How does a small helical protein grip a surface where hydroxyl and amide groups sit among hydrophobic side chains and positive charges? It must cover the greasy parts without stranding polar groups away from water. That is the problem this site on the molybdate ABC transporter substrate-binding protein from Campylobacterota poses for a 65-residue minibinder. All structures and outcomes here are computed, not measured by experiment.

The target: MRYLIILFTLLTYPLAAGEVKVAVAANVTYAMEEIVKSFRQSHPDINVRTTLGSSGNLTAQIMRGAPYQLFLSANMRYPQRLYKEGFAITEPKIYAMGALALLSRKERDFSKGIASLRSPEIKRIAIANPKTAPYGKAALEALQKSGLYPALRPKLLYAQSVAQVLSYILTAVDVGFVAKSSLYSPKMRAFKEGLHWITVDPAYYSPIEQGVVMLKRAKGNPDAEAFYRFIFSDEVKKILKAYGYKVP

The starting binder, our first baseline: EDEFDEVLKLFREMGADELIPQLEELRRMAKDAPKDKKQRKKLKKAMRELVAEWLKEDGFDDEDE

This is the structural model for those sequences.
């Protein structure tokens, strides 16, 4: 009579799924989904939970005690403030740089790059407000450095936000300056590079730097440190480039 | 074509089904008062605001400083 002796080696795996709570600038949504997906392939025991929002609102939540361990901002200013005020345990590092694009809802000849704006067919050009929007500041710099600003100034329409610039482009004006990353949204799938939009040469504007910090609640958390290091990996740089960012 | 018609055609091509009823209502209101320039200006603003709100779902307004 054979007894089936099943020697279970007790599963000694800790069932501790590490959890990393990450506050993320909303413009990085689609890239972050892919970054988290990629991270889980190499770290299946670490659960990354993202909360999306404006960098200003996320900063306010952090300062009120929200339990985030990392913050990926849309600028350097908010992470620098959090570090100076003792909410962050790392100095801000640049993880991505925004890229500027020209968009038209109709196919256009963009073969001359930004100089294509000289076309007499282009009568109104939307940009975000340079005083309040980094992409508006970059667009103004590009017009100035390319030598186009004096001729094109009468055609400029200043929108209050980047979403309003896109709305103007889709409903009213001929072209506008947008975040290149916004063109990778599923909503923008109908618009093709080289036909409806081009990248603006980054030599024409100052970098739009996006910063990351580890927060106080990440102190001593090796899973948070692993994700923080992953943000600077070659794999994440490849993902960010694929979603229209530049990387340092 | 009228600008409301062009926008509606574009947003159908983009697959923005959730916006179509409201865009159609704006077009209808513009056709009911074709010579009222003040009303048409208000309707164009409403159209832009509708589209801008729809775009905010993707975080396009993340960085107003």
């Amino acid at each position: 009579m054979r007894y089936l002796i099943i020697l279970f080696t007790l599963l000694t795996y800790p069932l501790a799924a590490g959890e990393v709570k990450v506050a993320v600038a909303a413009n990085v949504t689609y890239a972050m989904e892919e970054i988290v997906k990629s991270f889980r392939q190499s770290h299946p025991d670490i659960n990354v939970r993202t909360t999306l929002g404006s960098s200003g609102n996320l900063t306010a939540q952090i300062m009120r005690g929200a339990p985030y361990q990392l913050f990926l901002s849309a600028n350097m200013r908010y992470p620098q403030r959090l570090y100076k005020e003792g909410f962050a345990i790392t100095e801000p590092k640049i993880y991505a740089m925004g890229a500027l694009a020209l968009l038209s809802r109709k196919e256009r000849d963009f073969s001359k790059g930004i100089a294509s704006l000289r076309s007499p067919e282009i009568k109104r050009i939307a940009i975000a407000n340079p005083k309040t929007a980094p992409y508006g500041k970059a667009a103004l710099e590009a017009l100035q450095k390319s030598g186009l600003y004096p001729a094109l100034r009468p055609k400029l329409l200043y929108a209050q936000s980047v979403a309003q610039v896109l709305s103007y482009i889709l409903t009213a004006v001929d072209v506008g300056f947008v975040a290149k990353s916004s063109l990778y949204s599923p909503k923008m799938r109908a618009f093709k590079e080289g036909l409806h939009w081009i990248t603006v040469d980054p030599a024409y504007y100052s970098p739009i730097e996006q910063g990351v910090v580890m927060l106080k609640r990440a102190k001593g958390n090796p899973d948070a440190e692993a994700f923080y290091r992953f943000i600077f990996s070659d794999e994440v740089k490849k993902i960010l480039k694929a979603y229209g960012y530049k990387v340092p | 074509e009228d600008e409301f018609d062009e926008v509606l055609k574009l947003f159908r091509e983009m697959g923005a089904d959730e916006l179509i009823p409201q865009l159609e209502e704006l077009r209808r209101m513009a056709k009911d008062a074709p010579k009222d320039k003040k009303q048409r200006k208000k309707l164009k603003k409403a159209m832009r605001e509708l589209v801008a709100e729809w775009l905010k779902e993707d975080g396009f307004d993340d960085e107003d400083e």

Q: Binder M14, in helix 1, rests against target F191. Binder R48, in helix 3, touches target Y168 and makes a backbone hydrogen bond to S167. What do we expect from M to E at position 14 with R to L at position 48?

A: Binding is likely much impaired. E14 only grazes the target loop around K187, L48 meets target S167, Y168 and T171, and the binder shifts. Lost hydrophobic packing along helix 1 may contribute, but we cannot separate the substitutions.

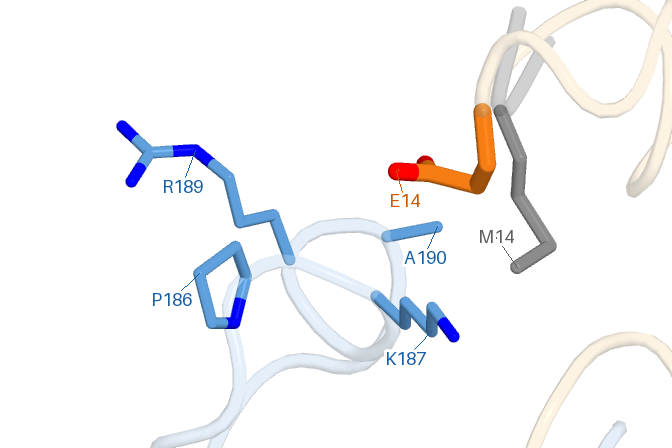
M to E at position 14 near target P186, K187, R189 and A190, with the old binder laid onto the new pose (old side chain gray, new orange, target residues blue). Throughout, dashed lines are the polar contacts of just the one model drawn; only those that persist from model to model count as bonds in the text.

Q: Binder D58, in helix 3, hydrogen-bonds to target Y30 and S185 and forms a salt bridge with K187. Suppose we change D to Y at position 58: what happens?

A: Binding is predicted to weaken. Tyrosine still reaches Y30 and K187, but the salt bridge goes, as does the one from binder E57. The ring may be too bulky here.

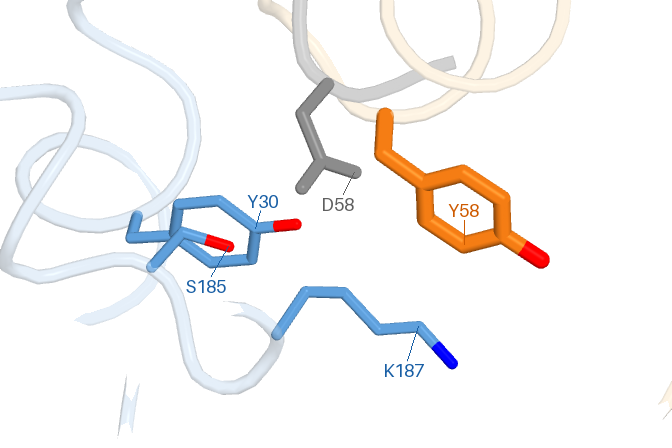
D to Y at position 58, with target Y30, S185 and K187.

Q: What consequence does D to N at position 58 have, replacing the same aspartate with a neutral amide?

A: Essentially none is predicted. N58 lies against target K187 without the hydrogen bonds or salt bridge, suggesting that size matters more here than charge. The baseline keeps aspartate.

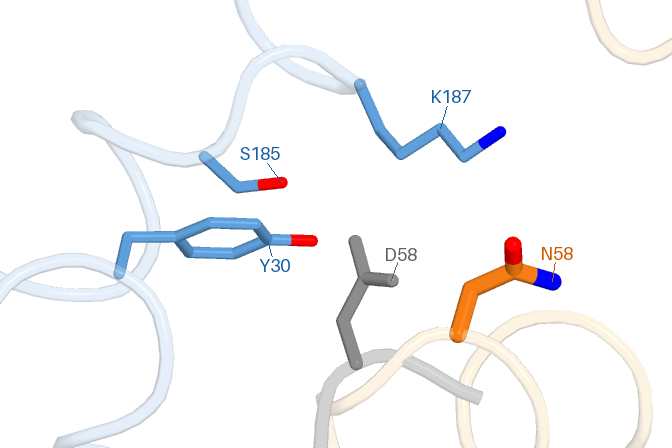
D to N at position 58, with target Y30, S185 and K187.

Q: Binder E63, in the tail, contacts target A74 and P134. True or false: E to I at position 63 loosens binding?

A: False; predicted binding is roughly equal. Isoleucine finds no lasting partner, so the glutamate's contacts probably contribute little.

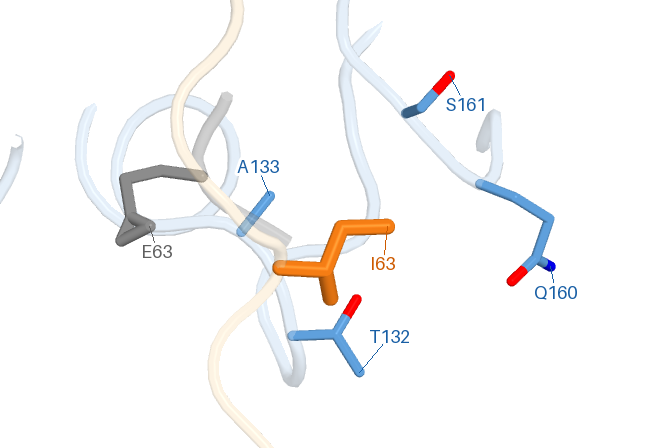
E to I at position 63 near target T132, A133, Q160 and S161, with the old binder laid onto the new pose.

Q: Binder V7, in helix 1, touches target T171, while tail residue D64 brushes target T132 and Q160 through V162. How should V to L at position 7 with D to L at position 64 fare?

A: We expect impaired binding. L7 keeps T171 and L64 stays peripheral, but binder L10, M47 and A52 lose contacts. The larger L7 may disturb its neighbours, though neither substitution is tested alone.

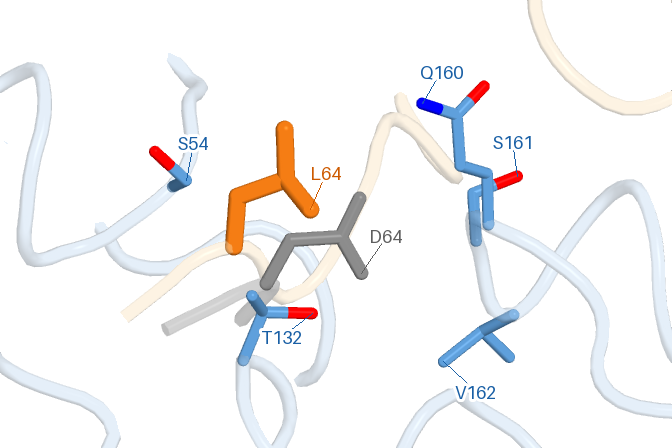
D to L at position 64, with target S54, T132, Q160, S161 and V162.

Q: In helix 3, binder W54 holds target K187 through packing and a backbone hydrogen bond, and binder L55 covers target L166 and S167. What if we introduce W to A at position 54 and L to Y at position 55?

A: Predicted binding weakens greatly. The mutant cannot be placed reliably on the target, leaving no contacts to explain why.

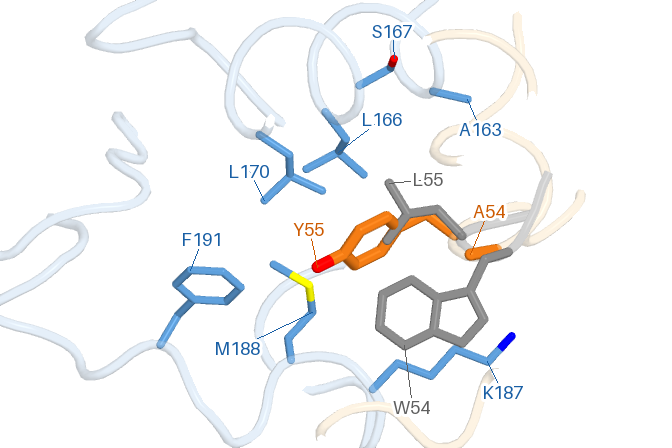
W to A at position 54 and L to Y at position 55, with target L166, S167, L170 and K187.

Q: Back in the tail, binder E63 touches target A74 and P134. What follows from E to D at position 63?

A: Modelled binding is about unchanged. The shorter acid hardly reaches those residues, again suggesting that little depends on them.

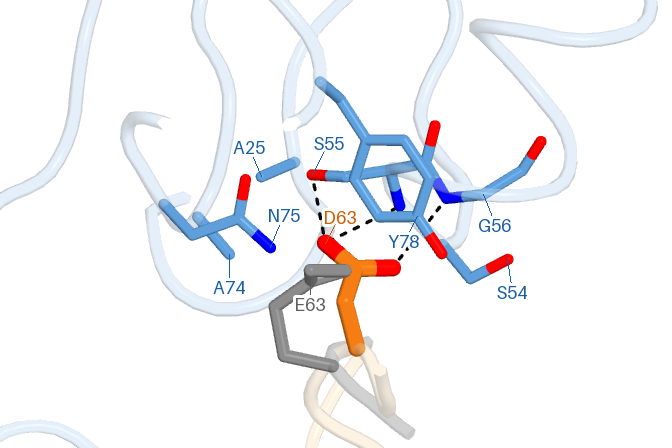
E to D at position 63, with target S54, S55, A74 and N75.

Q: Binder M14 contacts target F191, and binder A52, in helix 3, contacts target Q164. True or false: M to Y at position 14 with A to Q at position 52 weakens binding?

A: True, and by a wide predicted margin. No dependable bound arrangement emerges. Both side chains grow, so crowding is possible, but we cannot assign blame.

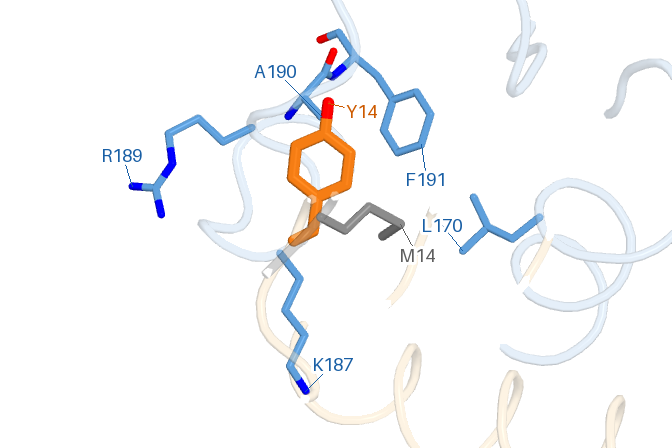
M to Y at position 14 near target L170, A190 and F191, with the mutant laid onto the earlier pose.

Q: Binder L55 sits on target L166 and S167. What is the expected outcome of L to Y at position 55 alone?

A: Binding is likely impaired. Tyrosine keeps L166 and reaches target L170, K187 and M188, but leaves S167. Touching more residues need not mean fitting better: compact, nonpolar leucine probably suits this space.

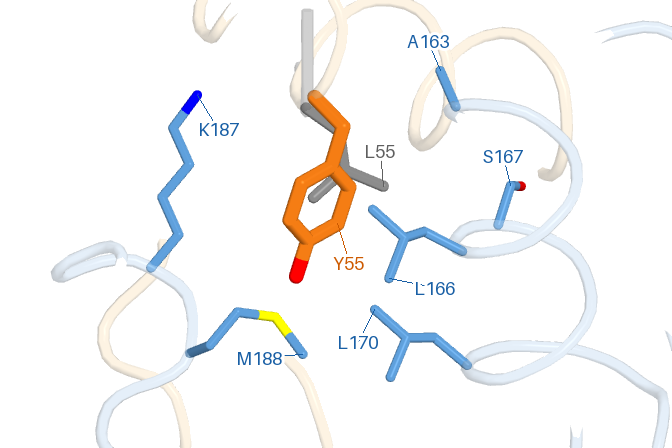
L to Y at position 55, with target L166, S167, L170, K187 and M188.

Q: Binder M14 meets target F191, and binder R48 meets target S167 and Y168. Suppose we make M to F at position 14 and R to Q at position 48: what then?

A: Binding is predicted to weaken sharply. Yet F14 adds target L170 and A190, and Q48 keeps arginine's partners. Although binder A52 leaves target Q164, the contacts do not explain so large a drop.

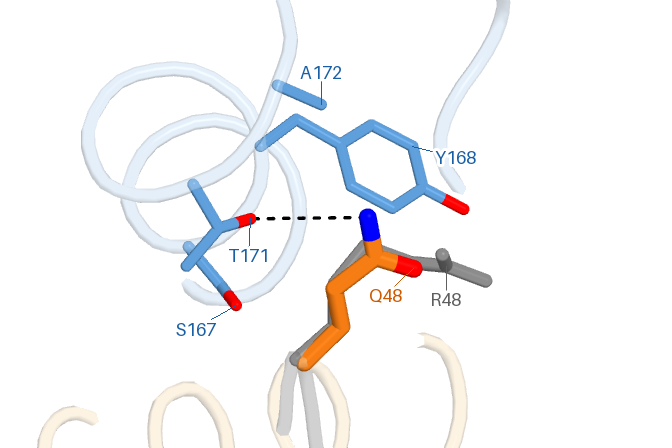
R to Q at position 48, with target S167, Y168, T171 and A172.

Q: What does R to F at position 48 do alone, replacing the arginine that contacts target S167 and Y168?

A: Predicted binding becomes stronger, and this mutant becomes the baseline. F48 lies against target Q164, S167 and Y168 and keeps the backbone hydrogen bond, while binder A52 trades its Q164 contact for a backbone hydrogen bond to S167. A rigid aromatic ring plausibly covers this helix face better than a flexible, charged chain.

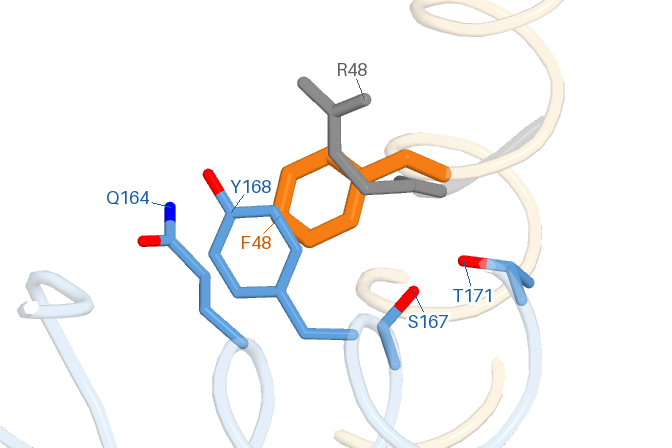
R to F at position 48, with target Q164, S167, Y168 and T171.

Q: Binder G59, in the loop after helix 3, skims target A26 and N27. True or false: G to D at position 59 loosens binding relative to the new baseline?

A: True, the modelled grip is weaker. Aspartate finds no stable partner, the binder shifts, and its F48 and A52 lose their hydrogen bonds to target S167. Glycine may allow a turn that aspartate resists.

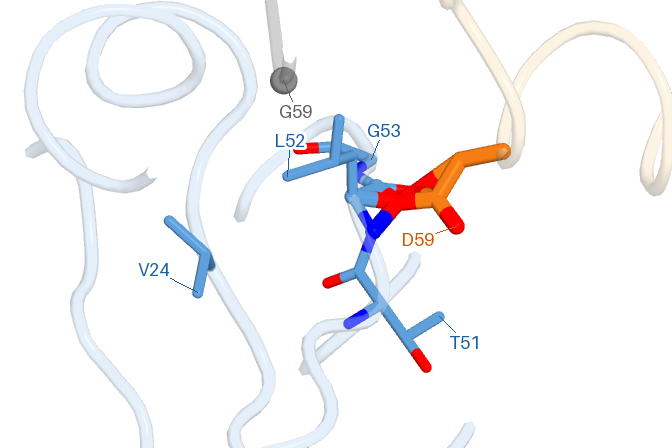
G to D at position 59 near target V24, T51, L52 and G53, with the old binder laid onto the new pose.

Q: Binder F11, in helix 1, leans on target L170, while the binder's terminal E65 now has no settled contact. What do we expect from F to Y at position 11 with E to D at position 65?

A: Binding is likely severely impaired, with no trustworthy placement on the target. Burying a hydroxyl against leucine could be costly, but the pair does not isolate that effect.

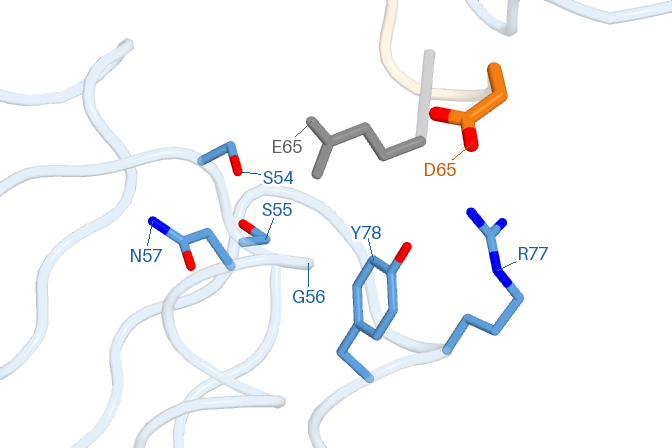
E to D at position 65 near target S54, S55, G56 and R77, with the mutant laid onto the earlier pose.

Q: Binder A52 makes a backbone hydrogen bond to target S167, and tail residue D62 hydrogen-bonds to target N27. What happens with A to L at position 52 and D to L at position 62?

A: Binding is predicted to improve, and both substitutions join the baseline. L52 keeps the hydrogen bond and covers target A163 and Q164, while L62 settles against target A26. Binder E6 also gains a salt bridge to target R105. Extra nonpolar burial probably helps, though either leucine could be responsible.

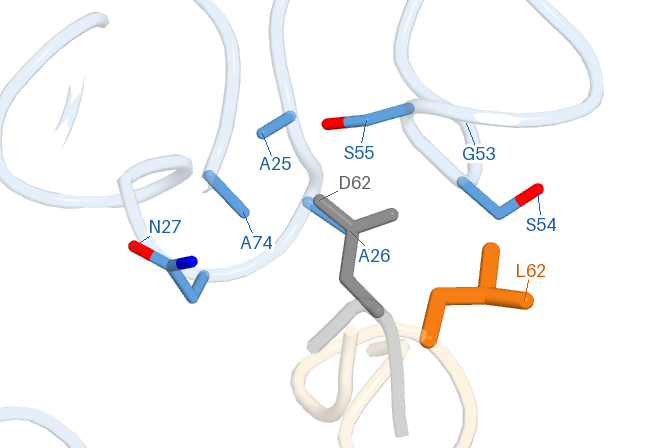
D to L at position 62, with target A25, A26, N27 and S54.

Q: Binder M47, in helix 3, contacts target T171, and tail residue D61 now only grazes target A163. What results from M to A at position 47 with D to G at position 61?

A: Computed binding becomes weaker. A47 scarcely reaches T171, binder V7 loses it too, and G61 remains marginal. Thinner packing around T171 is a plausible cause, as is a floppier tail.

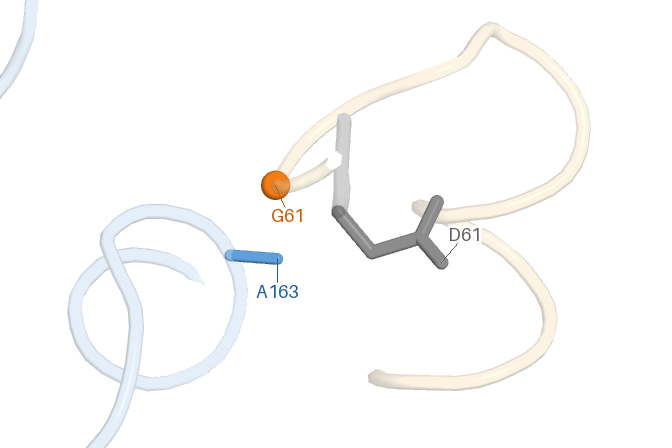
D to G at position 61, with target A163.

The best design overall carries R to F at position 48, A to L at position 52 and D to L at position 62. Its interface is confidently modelled, and it is predicted to bind better than the start.

Its sequence: EDEFDEVLKLFREMGADELIPQLEELRRMAKDAPKDKKQRKKLKKAMFELVLEWLKEDGFDLEDE

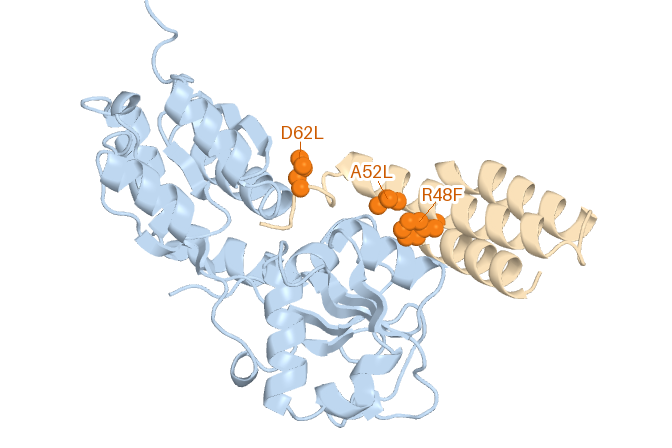
The final complex, with the target pale blue, the binder pale orange and the side chains that differ from the start as orange spheres.

So what does this target want? The predictions favor nonpolar cover over its helix from A163 to T171: an aromatic ring at binder position 48, leucine at 55, and leucine at 52, supported only together with leucine at 62. Binder V7, L10, F11, M14, M47, V51 and F60 complete a patch reaching target F191. At the rim, binder E6 pairs with target R105 and K106, while binder W54, E57 and D58 surround target K187. Position 58 appears to need a small polar residue more than a charge, and position 63 is tolerant.

The predictions disfavor tyrosine at 55 or 58 and aspartate in place of G59. Changes at 7, 11, 14, 47 and 54 also call for caution, especially at 14, although that evidence comes entirely from paired substitutions.